# Reshaping a nanobody against dynein light chain

The target is dynein light chain from Protostomia: MIRDCDMSEEMQKEAVQQAERAVELHTVEKDIAQYIKKQFDKKYSPPWHCIVGQNFGSYVTHESNHFIYFYVGNLAILLFKTG

The starting nanobody, numbered sequentially along its chain, is: QVQLVESGGGLVQAGGSLRLSCAVSGRISGNSVFGWFRQAPGKEREFVATILDFIGIILYADSVKGRFTISRDTAKNMVFLQMNSLKIEDTALYYCAVVTDWDLAISLGSDDYNYWGQGTQVTVSS

Structure prediction before any mutation:
Amino acid sequence: MIRDCDMSEEMQKEAVQQAERAVELHTVEKDIAQYIKKQFDKKYSPPWHCIVGQNFGSYVTHESNHFIYFYVGNLAILLFKTG
Amino acid sequence: QVQLVESGGGLVQAGGSLRLSCAVSGRISGNSVFGWFRQAPGKEREFVATILDFIGIILYADSVKGRFTISRDTAKNMVFLQMNSLKIEDTALYYCAVVTDWDLAISLGSDDYNYWGQGTQVTVSS
């Protein structure tokens, strides 16, 4: 479930797909974050950053391009680009 | 190289408010991520709030959303946590922390933050 986004629909689909894959492959939240970041660094212009956690909500006051905040199950995922 | 000093804790009645401050010294990159964590006696340290102001994102634990507000004053190199509608279960030692690395792939667990303050005690009484 996408809660907030500032990226193309193509990138949104990719973020969700890679997150679903990461959760299938890994159980440790840090490993999930690392997997997603690495896939985005490969496919798009780096650097990308990923924060993963449970049981949190967000409030966004943004000026950024290229971020997405979404859930896979109970896991909240924030993926964003700098630079 | 980076130091964090929390202040503003104290004793407060349930339903009251406190504002915590975190003074940051040393060099901070533009991509730094600041957080507040808390640890109640006999419990593990838990995430409270995180600010990524360089991309305009703020995260809160569900237990504090709507009651707590994290903010940053970049000119004064300060991070704040405004705590309203305090509950007895908010009693804890509150820590300010920062991640300064460019290559962020972290969990919201405390293990990933590079620098930590000493903490400031918040005690909520009935």
């Amino acid at each position: 479930m996408i809660r907030d986004c500032d990226m193309s629909e193509e990138m949104q689909k990719e973020a969700v797909q890679q997150a679903e894959r990461a959760v299938e492959l890994h159980t440790v939240e840090k490993d999930i974050a690392q997997y997603i970041k690495k896939q985005f660094d490969k496919k798009y212009s780096p650097p990308w950053h990923c924060i993963v956690g449970q049981n949190f909500g967000s409030y966004v006051t943004h000026e950024s391009n290229h971020f997405i905040y979404f859930y896979v199950g109970n896991l909240a995922i924030l993926l964003f680009k700098t630079g | 190289q980076v130091q964090l000093v929390e202040s503003g804790g104290g004793l407060v009645q349930a339903g009251g408010s406190l504002r915590l401050s975190c003074a940051v010294s040393g060099r901070i990159s533009g991509n730094s991520v600041f957080g507040w964590f808390r640890q109640a006696p006999g419990k593990e340290r838990e995430f409270v709030a995180t600010i990524l102001d360089f991309i305009g994102i703020i995260l809160y634990a569900d237990s504090v959303k709507g009651r707590f507000t994290i903010s940053r004053d970049t000119a004064k190199n300060m991070v704040f946590l405004q705590m309203n509608s305090l509950k007895i279960e908010d009693t804890a030692l509150y820590y300010c922390a920062v991640v300064t690395d460019w290559d962020l792939a972290i969990s919201l667990g405390s293990d990933d933050y590079n620098y930590w303050g000493q903490g400031t005690q918040v005690t909520v009484s009935s």

All structures and binding effects here are computed predictions, not measurements.

## CDR3 along the target's strand

What does S107P do in CDR3, where the serine rests against the target's E29? The design ranks worse, and the starting sequence remains the parent. No reliable pose emerges, so contacts cannot explain the result, though proline may restrict the loop's backbone too much.

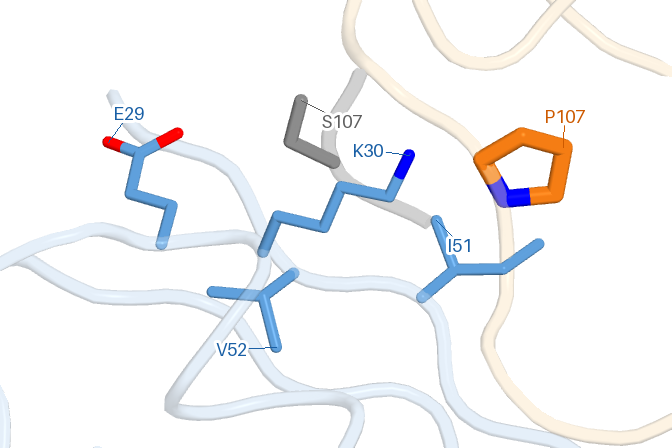
S107P is overlaid on the parent's pose near target E29, K30, I51 and V52, with the old side chain gray, the new one orange and target residues blue. Here and below, any dashes link polar atoms that lie close in one sampled model; the text follows the consensus of the predictions, so the two can differ.

How about L104G+S107G, which removes both that serine and a leucine side chain lying against target H49? The calculation favors it, and it becomes the parent. G104 keeps the backbone hydrogen bond to target C50 but gives up H49, while G107 only grazes the target. CDR2 gains some packing, and the binder's D112 loses its salt bridge to target K30. Flexibility may help the loop settle, but neither glycine can be credited alone.

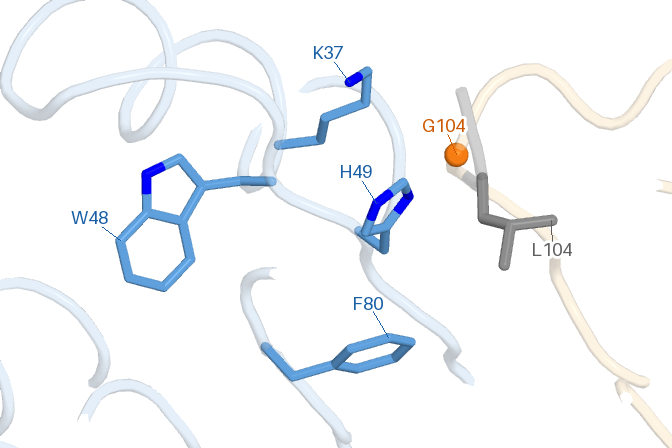
L104G is shown with target K37, W48, H49 and F80.

## CDR2 and the middle of CDR3

The binder's I57, in CDR2, touches target T61 and F80, while G107 brushes target E29, K30 and V52. What happens with I57F+G107D? Predicted binding is greatly reduced. F57 reaches more of the target, but D107 puts a negative charge beside E29, which loses its hydrogen bond to the binder's L108 backbone. Repulsion is a plausible cause, although the phenylalanine may contribute.

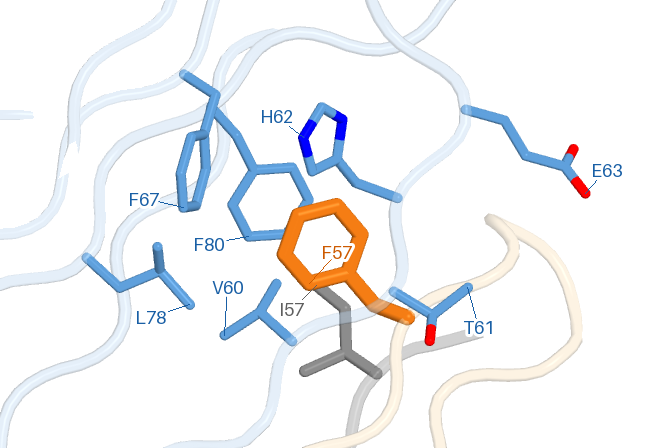
I57F is shown among target V60, T61, H62, L78 and F80.

And G104S+G107W, replacing both the glycine bonded to target C50 and the one skimming target E29? This design ranks worse than the parent. S104 adds a hydrogen bond to target H49, and W107 spreads across the target from E29 to L75. However, the binder's L108 and G109 lose their backbone bonds to E29, suggesting that the added bulk displaces the loop.

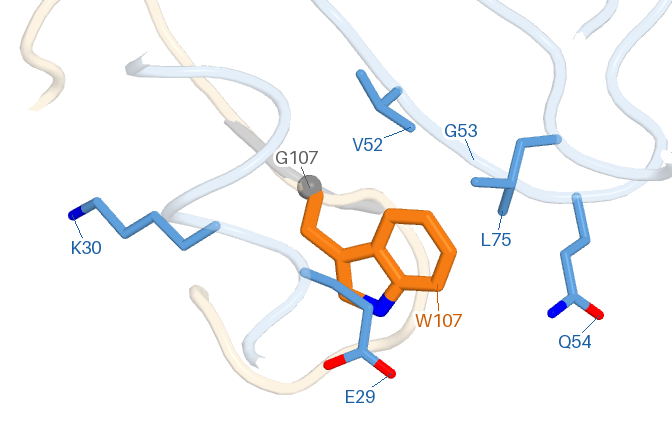
G107W is shown with target E29, K30, V52, G53, Q54 and L75.

Does I57L matter, given the isoleucine's contacts with target T61 and F80? Predicted binding is essentially unchanged, and the parent keeps I57. Leucine retains F80 and trades T61 for the target's Y59, V60 and L78, apparently an even exchange of packing.

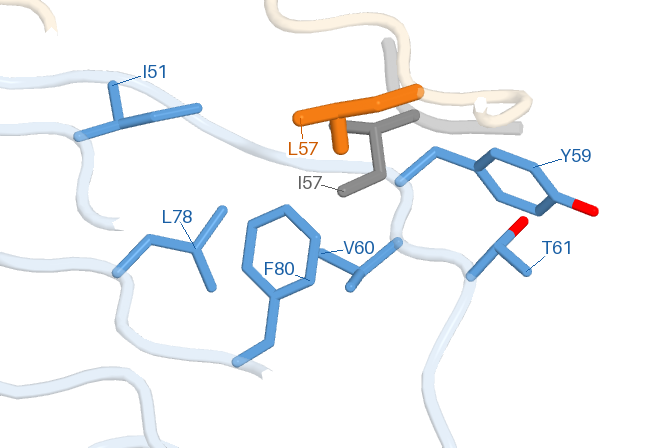
I57L is shown with target Y59, V60, T61, L78 and F80.

## Around the target's K30 and F56

The binder's D103 forms a salt bridge with target K30. Its L108 nestles against target I51, G53 and F56, with backbone bonds to E29 and V52. How does D103Y+L108Y fare? The modelled interaction gets much weaker. Y103 hardly reaches the target, and Y108 exchanges the leucine's contacts for target N55 and the F56 backbone. Losing the charge pair and the leucine's seat could both matter.

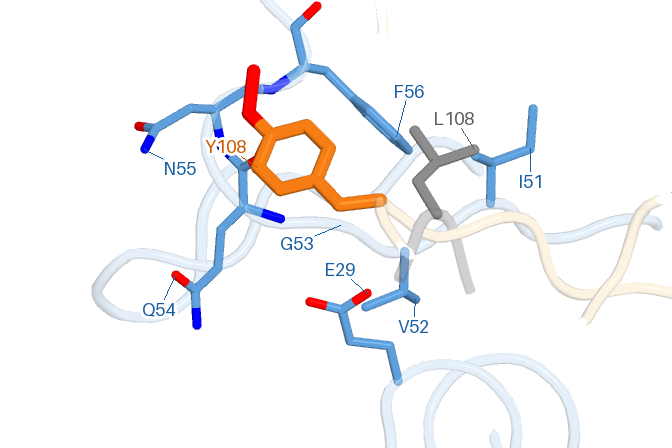
L108Y is shown with target E29, I51, V52, N55 and F56.

What if that same leucine, on target I51, G53 and F56, changes alone through L108F? The calculation disfavors it. Phenylalanine touches the same residues, but the backbone bond to target V52 disappears here, as does the binder's A105 contact with target K30. The ring probably fits this space less comfortably than leucine.

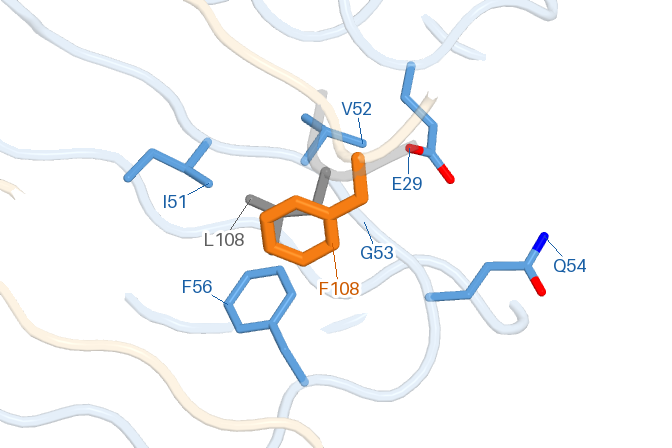
L108F is shown with target E29, I51, V52, G53 and F56.

## The CDR2 surface and the target's helix

The binder's G56 makes only glancing contact with target Y59 and V60. What does G56Y bring? The design ranks about the same and is not carried forward. Tyrosine leans on target H62, a contact that seems to add little.

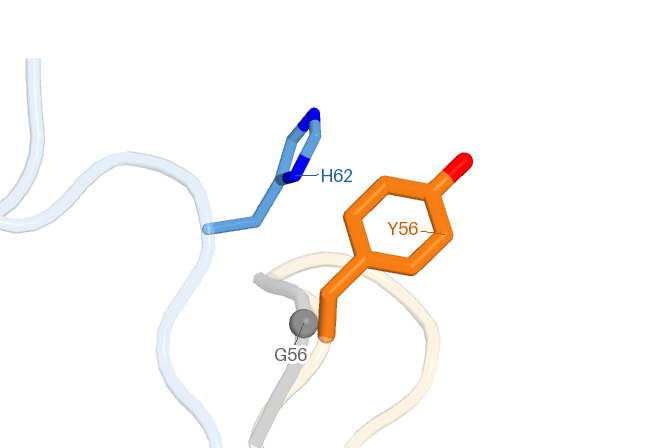
G56Y is shown beside target H62.

How does A105P play out, when the alanine sits against K30, A33 and Q34 on the target's helix and bonds to K30 through its backbone? It ranks far worse. Proline still touches the helix, now at A33, Q34 and K37, but the K30 contacts vanish, including the salt bridge from the binder's D103. The rigid ring may reposition this stretch of CDR3.

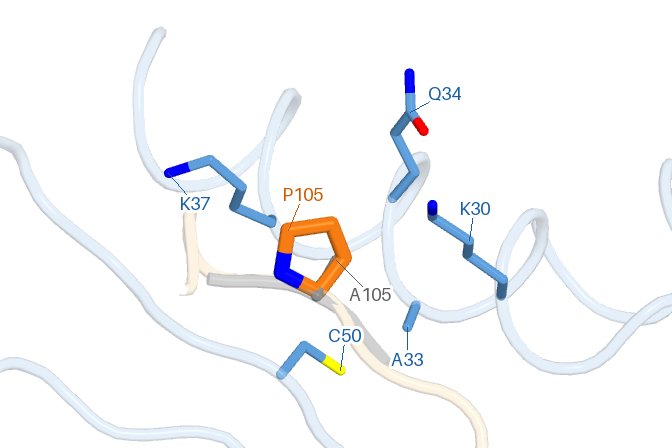
A105P is shown with target K30, A33, Q34, K37 and C50.

The binder's L59 lies against target I51, F56 and S58, and its D103 pairs with target K30. What follows from L59H+D103W? The calculation strongly disfavors the pair. There is no dependable pose to inspect, though making a hydrophobic contact more polar while removing a charge partner could be costly at both sites.

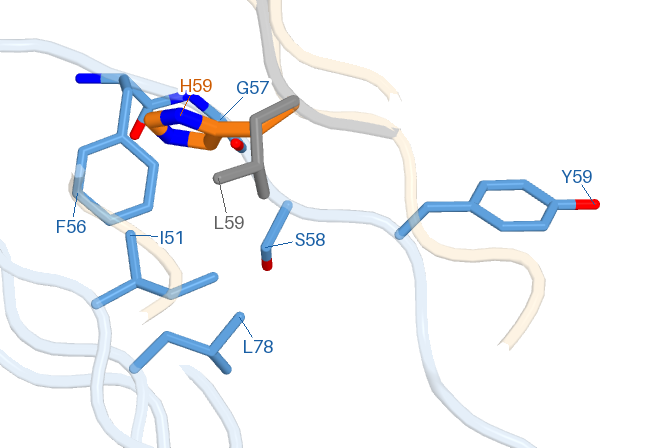
L59H is overlaid on the parent's pose near target I51, F56 and S58.

What about I55K, at an isoleucine that rests on target F80 and T82? Predicted binding is reduced. The nanobody adopts a different pose, with K55 just skimming target L25 and H26. A charged side chain is probably a poor match for the nonpolar surface of F80.

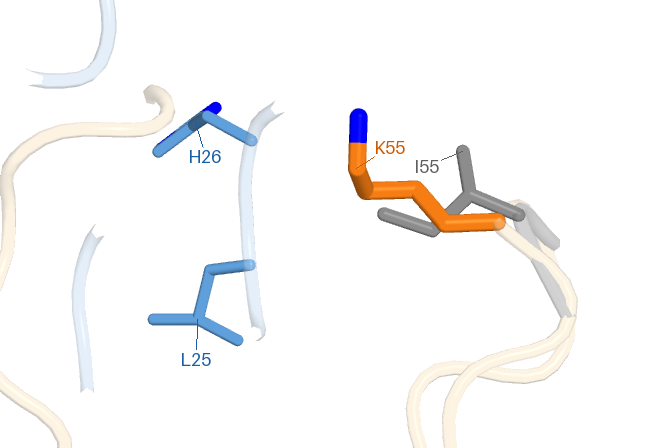
I55K is shown near target L25 and H26, with the parent overlaid on the new pose.

## The target's I51 and its surroundings

The binder's I106 touches target I51 and makes backbone hydrogen bonds to C50 and V52 on either side. How does I106W compare? The modelled interaction gets weaker. Tryptophan preserves those contacts, but the binder's L52 loses target I51 and its A105 loses packing against target K30. The larger ring may be nudging its neighbors aside.

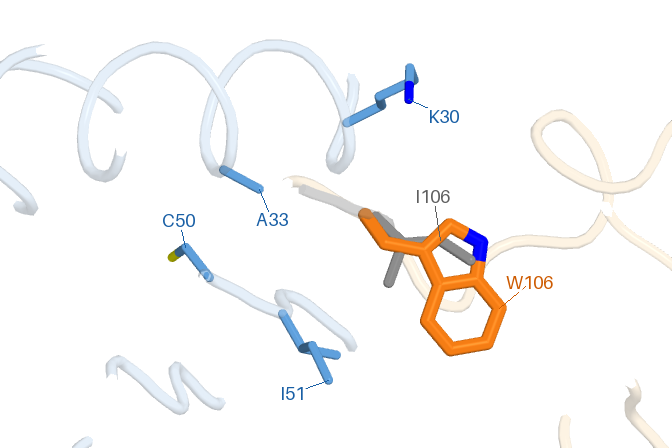
I106W is shown with target K30, A33, C50 and I51.

Where does L59N+G107N land, changing the leucine on target I51, F56 and S58 along with the glycine near target E29? It ranks far worse than the parent. Without a trustworthy pose the cause is uncertain, but asparagine offers little hydrophobic surface at 59 and takes more room than glycine at 107.

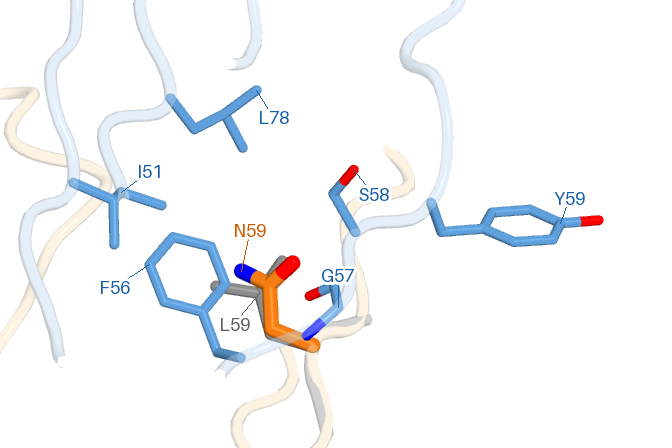
L59N is overlaid on the parent's pose near target I51, F56, S58 and Y59.

The binder's I58 shares a backbone bond with target Y59, while its A105 meets target K30, A33 and Q34. What comes of I58V+A105E? Predicted binding is sharply reduced. V58 loses the backbone bond. E105 gains a hydrogen bond to target Q34, but the salt bridge from the binder's D103 to K30 breaks, as it did with proline. Position 105 may need to stay small, although the valine could share the blame.

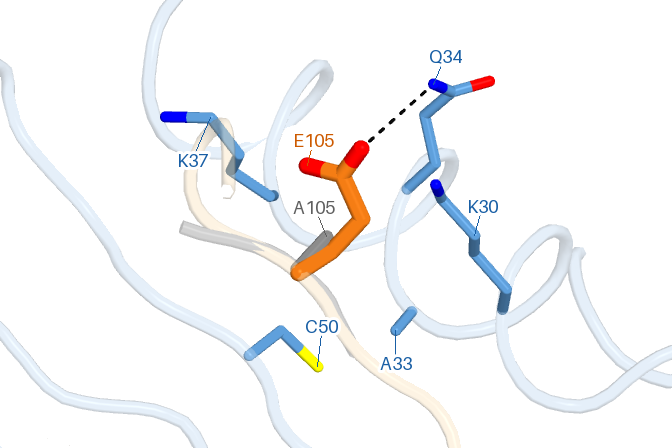
A105E is shown with target K30, A33, Q34 and K37.

What does G107Y do by itself, where glycine scarcely meets target E29, K30 and V52? It is disfavored by the calculation. Tyrosine covers those residues and target G53, yet the binder loses the D103 salt bridge, A105 packing against K30, and the L108 backbone bond to E29. As with tryptophan, the extra surface seems to come at the expense of nearby interactions.

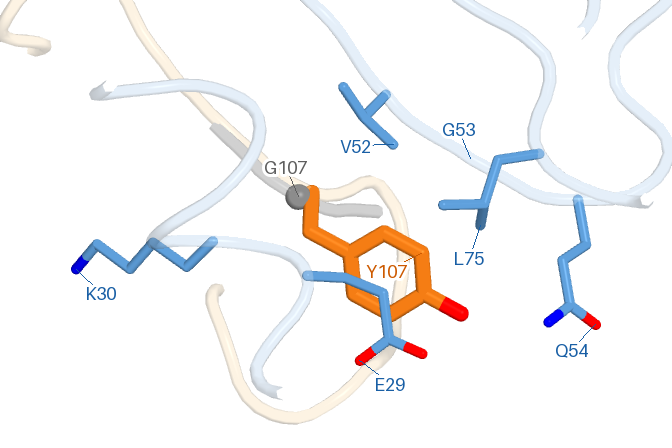
G107Y is shown with target E29, K30, V52 and G53.

## Beside the target's H49

The binder's W102 lies against target H49. What is the effect of exchanging aromatics with W102Y? The modelled interaction gets much stronger, and this design becomes the parent. Tyrosine both packs against H49 and hydrogen bonds to it. The binder's I55 now reaches H49 too, although its F47 loses touch with target F56. A smaller ring with a hydroxyl likely suits histidine, which is both aromatic and polar.

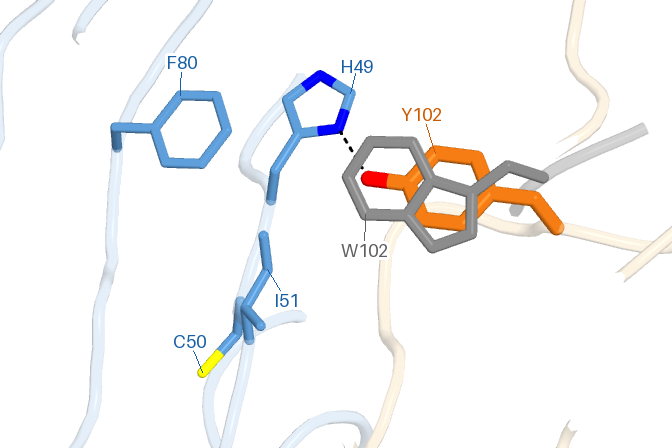
W102Y is shown with target H49, C50, I51 and F80.

How does this parent respond to G104D+L108F, altering the glycine bonded to target C50 and the leucine on target I51, G53 and F56? The design ranks worse. D104 gains a salt bridge to target K37, and F108 keeps the leucine's contacts, this time including the V52 backbone bond. The contacts do not explain the drop, though L108F was also disfavored alone.

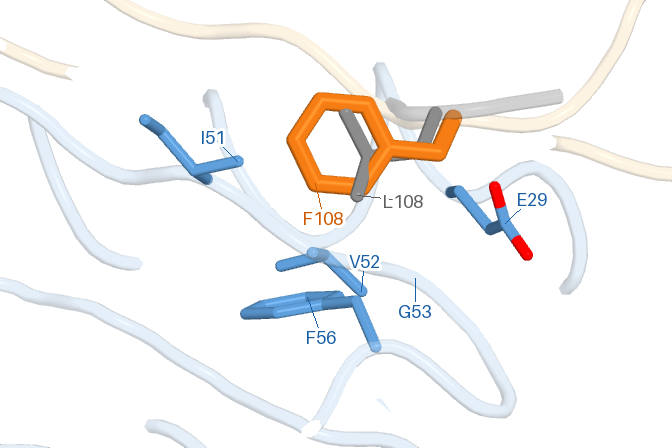
L108F is shown among target E29, I51, V52, G53 and F56.

## What this target wants

The best design carries W102Y+L104G+S107G, and its predicted binding is much improved over the start: QVQLVESGGGLVQAGGSLRLSCAVSGRISGNSVFGWFRQAPGKEREFVATILDFIGIILYADSVKGRFTISRDTAKNMVFLQMNSLKIEDTALYYCAVVTDYDGAIGLGSDDYNYWGQGTQVTVSS

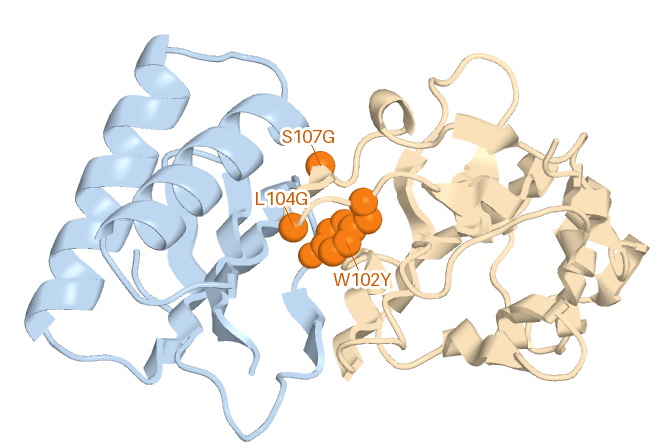
The whole complex is shown with the target pale blue, the binder pale orange, and W102Y, L104G and S107G as orange spheres.

The predictions favor a CDR3 that runs along the target's strand, with the binder's G104, I106 and L108 making backbone bonds to target C50 and V52. Tyrosine at 102, against target H49, gives the clearest single gain. Glycines at 104 and 107 are favored as a pair, and the aliphatic I106 and L108 rank above the aromatics tried there. At the target's helix, the favored arrangement is an acidic D103 paired with K30 and a small A105 nearby.

In CDR2, the predictions favor keeping hydrophobic side chains at 55 and 57 against target F80, and at 59 against target I51 and F56, though 59 never changes alone. Leucine at 57 and tyrosine at 56 are tolerated without benefit.

They argue against proline at 105 or 107, large rings from 106 to 108, and lysine at 55. Extra contact alone is a poor guide: several designs touch more of the target yet rank worse, often while losing nearby backbone bonds or the salt bridge to target K30.